A minibinder against a nucleotidyltransferase substrate binding protein from Brachyspira

The surface this binder covers is built from several helices of the target and the loops beside them, with aromatic and aliphatic side chains set among acidic and polar ones. The binder, 75 residues long, meets it with its first two helices and the connecting loop.

Target sequence: MALNVETLEKSIKALEKSINVYYSYKEDENKDLIDTISLGVIHNFKIAYENSWKLMARWLDENISADTSHKTTKKGLLKLAGEYFLIDDVNMWIEFYNARDNILHIYSGTLFHEVLEYALKFPIYAEYFFKNLNEIGYSIK

Starting binder: DIVDVIAKLERAIAHIENGGSASEIVVKVFRLKFRRIAAREPISGEHTEKFLSAIALFERLVKEQAEEEARRRAQ

Backbone model:
Amino acid sequence: MALNVETLEKSIKALEKSINVYYSYKEDENKDLIDTISLGVIHNFKIAYENSWKLMARWLDENISADTSHKTTKKGLLKLAGEYFLIDDVNMWIEFYNARDNILHIYSGTLFHEVLEYALKFPIYAEYFFKNLNEIGYSIK
Amino acid sequence: DIVDVIAKLERAIAHIENGGSASEIVVKVFRLKFRRIAAREPISGEHTEKFLSAIALFERLVKEQAEEEARRRAQ
Repeated sequence: MALNVETLEKSIKALEKSINVYYSYKEDENKDLIDTISLGVIHNFKIAYENSWKLMARWLDENISADTSHKTTKKGLLKLAGEYFLIDDVNMWIEFYNARDNILHIYSGTLFHEVLEYALKFPIYAEYFFKNLNEIGYSIK
Repeated sequence: DIVDVIAKLERAIAHIENGGSASEIVVKVFRLKFRRIAAREPISGEHTEKFLSAIALFERLVKEQAEEEARRRAQ
């Protein structure tokens, strides 16, 4: 099944649901439970971020140049998405990129809480991107 | 901010003039962004004229590019 706007929307909603669970239990004294829930949030953040980035890349390849995503760095693609108003806060999206890149290292020091902090912030930015894509499809068609 | 939109539109024009491409959807993206700004705040006559002039040029370049590609495929 190809990645599309509906697939992105579902991944954002899954992240939001896991964040709601996190806030329901964040005051719980059971650290292992909170850590397990937090890993679920981080996993859903990874999926939603990857779906967002893939759709940005596809939109730019389709509408700017077929080799755009091939020719640019990960950060360069985010800057270009800002140039064409797919996203608003390019610097924050670069921070999300860094957080997603650090997921492999969350057990190697203090990165766990830093990655979680970005994962908790991400839905607002992903929803804005989703709305931009959806509006272009509805308003332009 | 309207100044930022105009600057980005001017860069998009330069991209095409330097051999790049853009779909007609990109024209609609810039027009939509302008309408959103205008709905929230007044835009000076000077900035309005600058945007309208730039978007007209951009749209012409995009359409000419699409027409040229269509002619090449027909050959």

At the outset, the binder's V5, K8, V29, F30 and K33 gather around the target's F85. Its loop runs past the target's N63 and I64, while its R11 and R36 form salt bridges with the target's E83 and E135. All structures here are computed, and each change in binding is a model's assessment of the interface, not a measurement. Each design is made from the best so far, the working design, and compared with it. Mutated positions are always the binder's.

The first design, S to K at position 21 with S to T at position 23, is worth a look because it is predicted to improve binding. Both sit in the loop. S21 hydrogen-bonds to the backbone of the target's I64; the longer K21 keeps a backbone link there, packs against that residue and also bonds to the backbone of the target's E62. T23 preserves the serine's hydrogen bonds to the target's N63. The binder's H15 and V26 also gain contacts with I64, suggesting a better seated loop. Both mutations enter the working design.

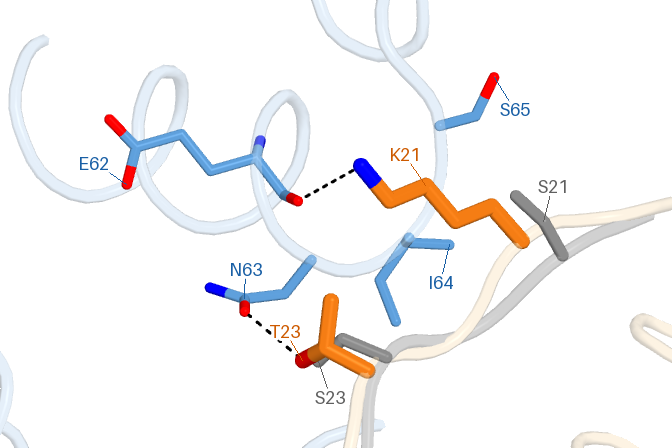
S to K at position 21 and S to T at position 23, with old side chains gray, new ones orange and the target's E62, N63 and I64 blue. Dashes in these pictures mark polar contacts in a single prediction; a bond that most other predictions lack is treated as absent in the text.

With A to V at position 12 and K to W at position 33, binding probably deteriorates sharply. A12, in the first helix, only grazes the target's Y84, and K33, in the second, lies against its F85. Both replacements add bulk and may crowd these rings, but the variant has no reliable placement to inspect. It is discarded.

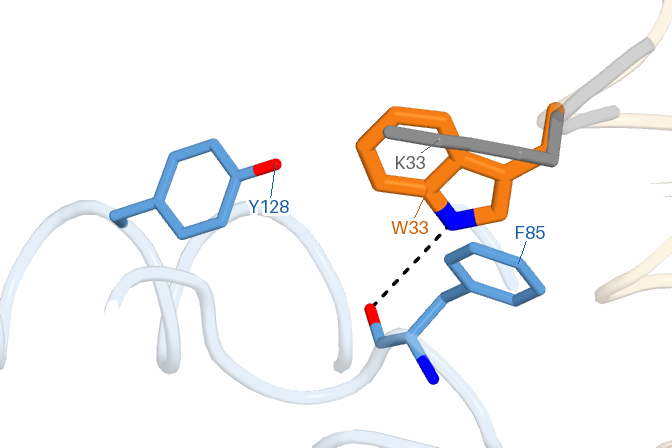
K to W at position 33, with the target's F85 and Y128.

For H to N at position 15 with V to L at position 29, the prediction is much weaker binding. The shorter N15 gives up the histidine's hydrogen bond and packing with the target's I64. V29 touches the target's W59, F85 and I136, whereas L29 loses F85 despite being larger, perhaps because it fits the space poorly. Neither is kept.

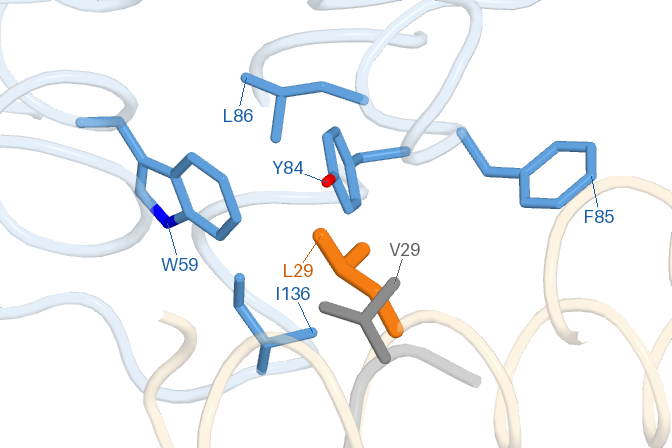
V to L at position 29, among the target's W59, F85 and I136.

Changing K to Q at position 8 and R to L at position 36 is expected to impair binding severely. Q8 still rests on the target's E83 and F85 but lacks the lysine's hydrogen bond to the backbone of its G82. L36 cannot replace the arginine's salt bridge with the target's E135, and the binder's R11 loses its own bridge too. Removing two positive charges likely suits this acidic surface badly, and the working design stands.

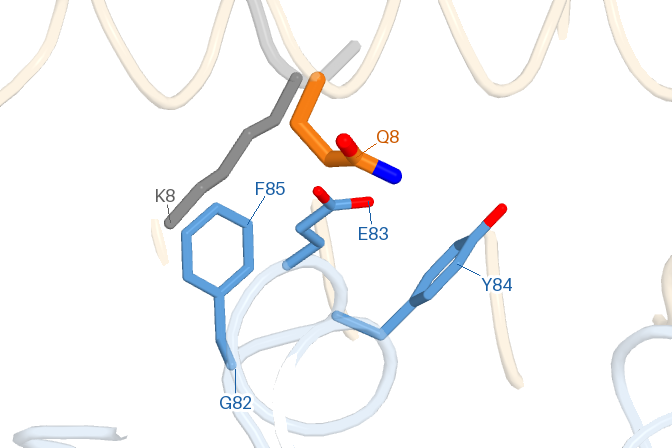
K to Q at position 8, beside the target's G82, E83 and F85.

For the variant with H to Y at position 15 and F to A at position 30, binding probably falls steeply. H15 bonds to the backbone of the target's I64, and F30 packs against its Y84 and F85. Alanine removes a ring from that aromatic cluster, a plausible cost, though no trustworthy complex emerges to confirm it. The pair is dropped.

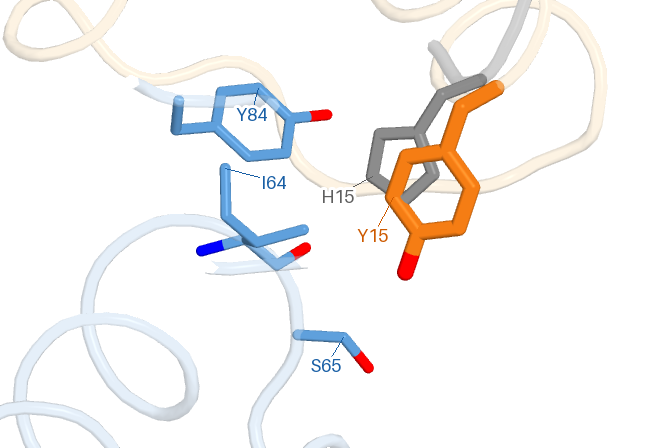
H to Y at position 15, laid onto the working design's pose near the target's I64 and Y84.

On K to E at position 8 with K to L at position 21, the computed verdict is far worse. The two lysines hydrogen-bond to the target's backbone at G82 and E62, which neither new side chain can do with a carbonyl. E8 would also bring negative charge near the target's E83. The model cannot place this binder with confidence, and it is set aside.

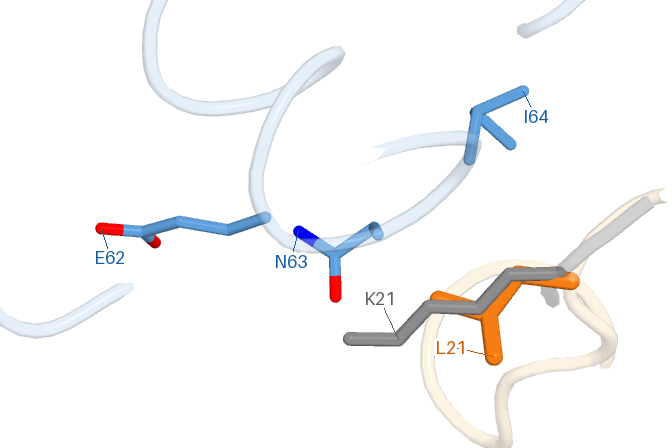
K to L at position 21, laid onto the working design's pose beside the target's E62, N63 and I64.

Replacing K with I at position 21 and V with Y at position 26 is predicted to harm binding greatly. Isoleucine lacks the amine that can bond to the backbone of the target's E62. V26 nestles against the target's N63, I64 and Y84, where a tyrosine may not fit. With no dependable structure, these remain guesses, and neither mutation is retained.

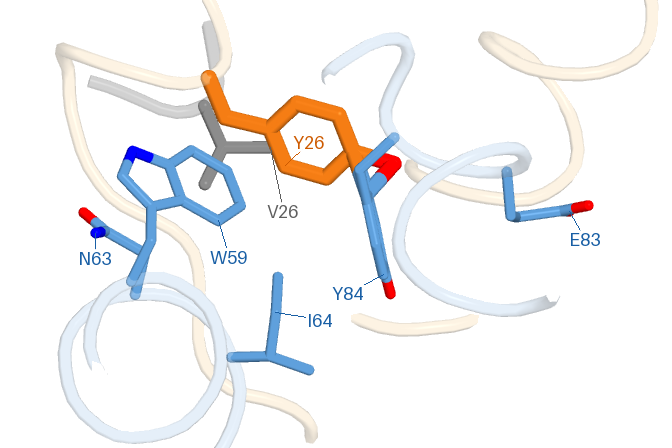
V to Y at position 26, among the target's N63, I64 and Y84.

When K to I at position 21 accompanies A to Q at position 22, binding probably deteriorates heavily. Q22 gains a hydrogen bond to the target's Y84, which alanine could not make. But I21 scarcely reaches the target, T23 loses its backbone bond to the target's N63, and V26 parts from N63 and I64. One new bond apparently cannot pay for a loosened loop, and the design is dropped.

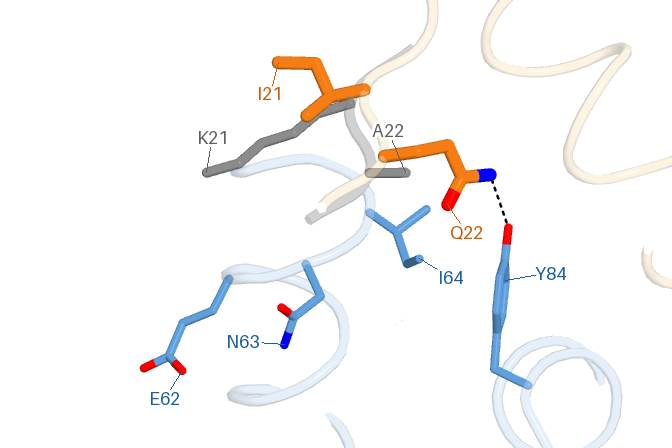
K to I at position 21 and A to Q at position 22, with the target's E62, N63, I64 and Y84.

The forecast for K to N at position 8 with A to F at position 22 is weaker binding. N8 bonds to the target's backbone at E83 instead of G82. F22 packs on the target's I64 and Y84, far more contact than alanine makes, yet H15 leaves I64 and K21 loses its backbone bond there. The ring may be displacing its neighbours. Neither mutation is carried forward.

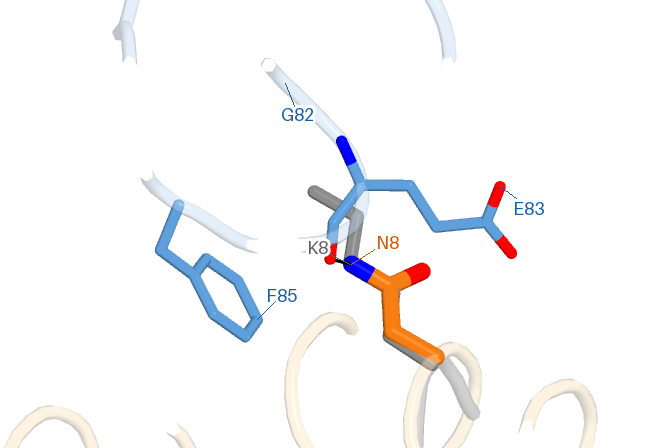
K to N at position 8, beside the target's G82, E83 and F85.

The pairing of F to I at position 30 and L to R at position 32 merits attention because it is predicted to impair binding. L32 merely rests on the target's E135, whereas R32 forms a salt bridge with it and hydrogen-bonds to the target's N132. I30, however, keeps only the target's F85 and loses Y84. The lost aromatic packing may outweigh the polar gains, and both mutations are left behind.

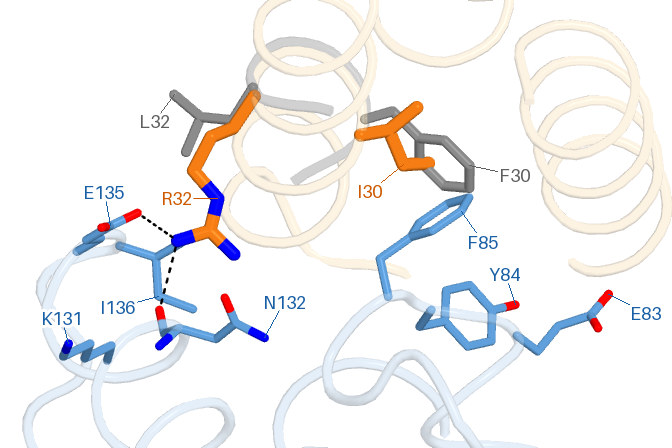
F to I at position 30 and L to R at position 32, with the target's Y84, F85, N132 and E135.

With A to L at position 12 and V to F at position 29, binding probably suffers badly. Both enlarge small side chains, one next to the target's Y84 and the other amid its W59, F85 and I136. Crowding is a reasonable inference, although the binder's position is too uncertain to show it. The working design is unchanged.

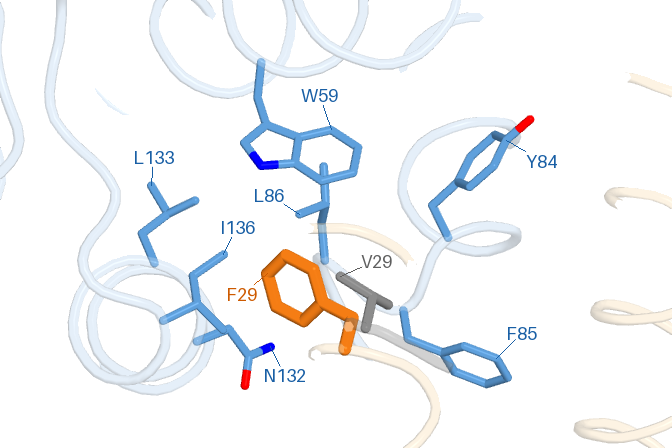
V to F at position 29, among the target's W59, F85 and I136.

For K to A at position 21 with L to V at position 32, the computed call is worse. V32 still touches the target's E135, as leucine does. A21 gives up the lysine's bonds to the target's E62 and I64, and H15 loses its hydrogen bond to I64, so the loop seems the likelier source of the loss. The variant is not kept.

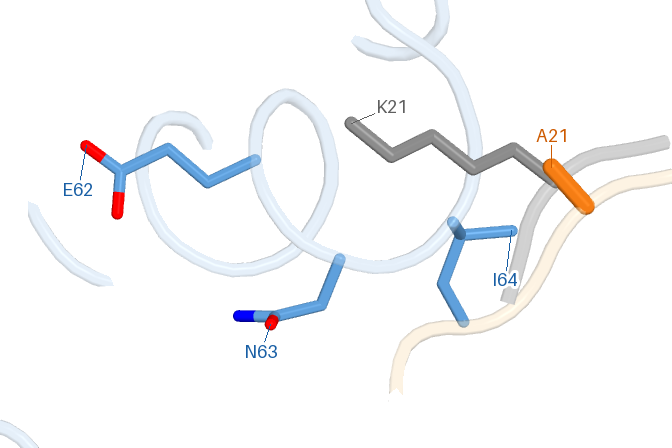
K to A at position 21, beside the target's E62, N63 and I64.

Exchanging V for I at position 5 and R for K at position 11 is expected to weaken binding. I5 stays on the target's F85, and K11 maintains the salt bridge with its E83. Between them in the first helix, K8 loses its bond to the target's G82, but the contacts otherwise explain little. Both are discarded.

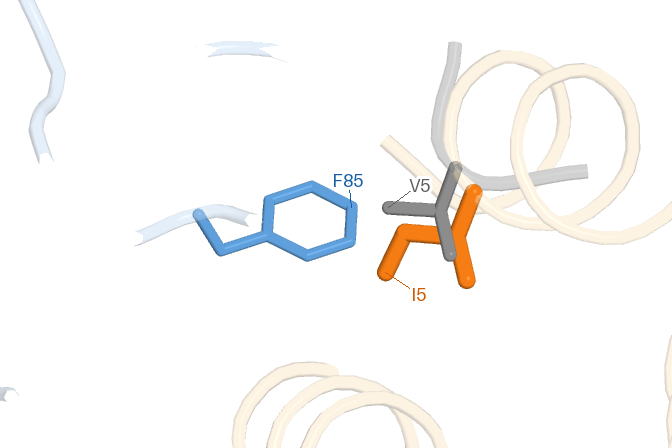
V to I at position 5, against the target's F85.

For the variant with V to E at position 29 and R to K at position 36, binding probably declines. K36 preserves the salt bridge to the target's E135. E29 touches the same target residues as valine, W59, F85 and I136, but putting a carboxylate among nonpolar groups is likely to cost favourable contact with water. The working design stays.

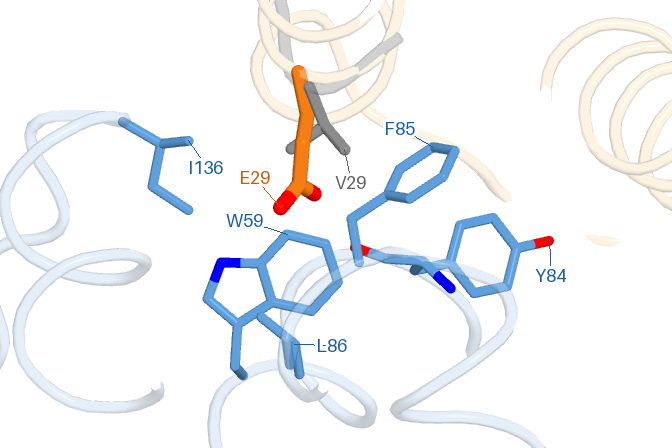
V to E at position 29, among the target's W59, F85 and I136.

On K to Y at position 21 with V to F at position 29, the prediction is far worse. Y21 packs on the target's I64 without the lysine's hydrogen bonds. F29 adds the target's L86 and N132 to the valine's contacts, while the binder's K28 loses a bond to the backbone of the target's I136. Touching more residues need not mean fitting better, and the pair is dropped.

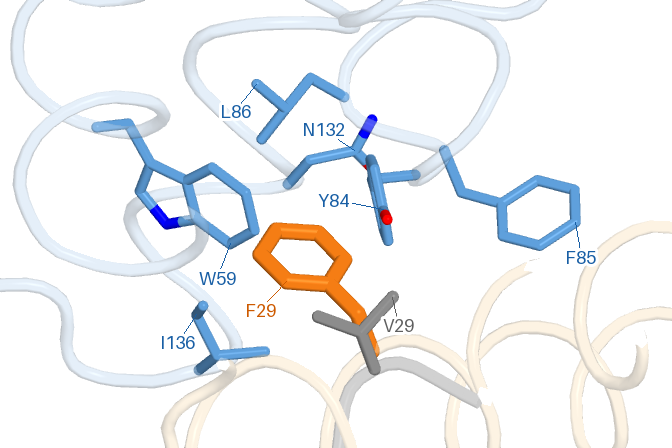
V to F at position 29, with the target's W59, F85, L86, N132 and I136.

Changing K to L at position 8 and F to L at position 30 is predicted to impair binding drastically. K8 and F30 both lie against the target's F85, and leucine offers neither the amine of one nor the ring of the other. No convincing bound arrangement is found, so the cause is uncertain. Neither is adopted.

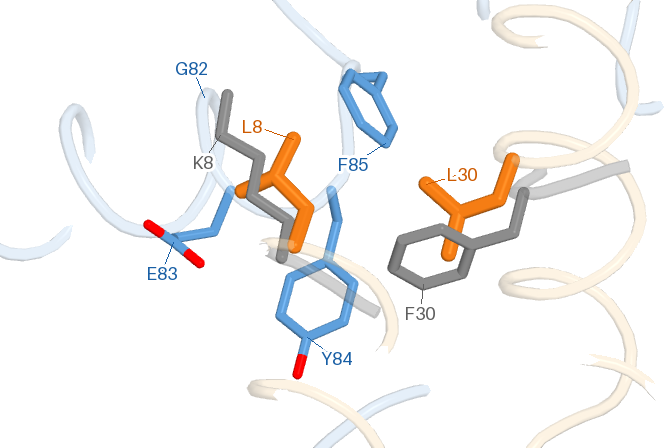
K to L at position 8 and F to L at position 30, laid onto the working design's pose near the target's G82, E83, Y84 and F85.

With I to Q at position 25 and V to S at position 29, binding probably improves. Both sit in the second helix. I25 only packs on the target's W59 and N63; Q25 keeps these contacts, extends to its I136 and Y138, and hydrogen-bonds to W59 and the backbone of I136. S29 trades the valine's packing for a hydrogen bond to the backbone of the target's Y84. Both polar groups thus find partners, which may offset the contacts that K8 and H15 lose with the target's G82 and I64. The two mutations are carried forward, their separate shares unknown.

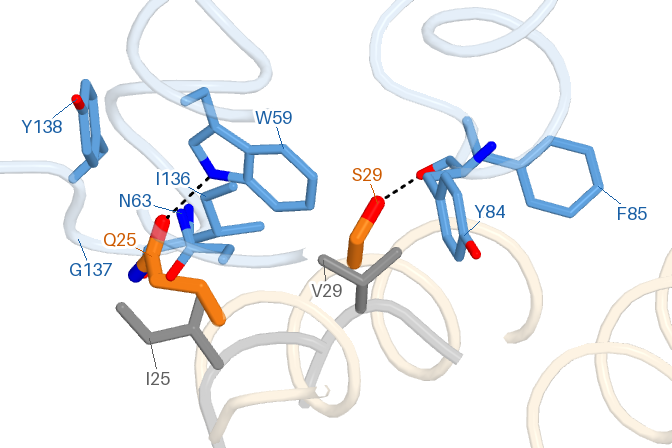
I to Q at position 25 and V to S at position 29, with the target's W59, N63, Y84, I136 and Y138.

This design, carrying K21, T23, Q25 and S29, is the best overall. Its interface is modelled with confidence, and its predicted binding is far better than that of the start.

Final binder: DIVDVIAKLERAIAHIENGGKATEQVVKSFRLKFRRIAAREPISGEHTEKFLSAIALFERLVKEQAEEEARRRAQ

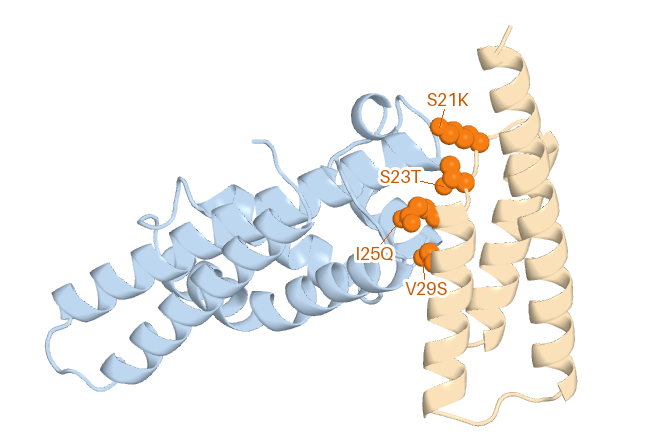
The final complex, with the target pale blue, the binder pale orange and side chains that differ from the start as orange spheres.

The predictions favor a binder that covers the target's Y84 and F85 and hydrogen-bonds to the exposed backbone nearby. On the binder, that means phenylalanine at position 30, compact valines at 5 and 26, a small hydroxyl side chain at 29, and glutamine at 25 to reach the target's W59 and I136. In the loop, they favor lysine at 21 and threonine at 23 against the target's E62 to I64. Positive side chains at 8, 11, 33 and 36 complement the target's E83, D88 and E135.

They disfavor added bulk at binder positions 12, 22, 26 and 29, nonpolar residues at 21, and loss of the ring at 30 or the positive charge at 8. Because every mutation is tested with a partner, these preferences are inferences about single positions, firmest where different pairings agree, as at 8, 21, 29 and 30.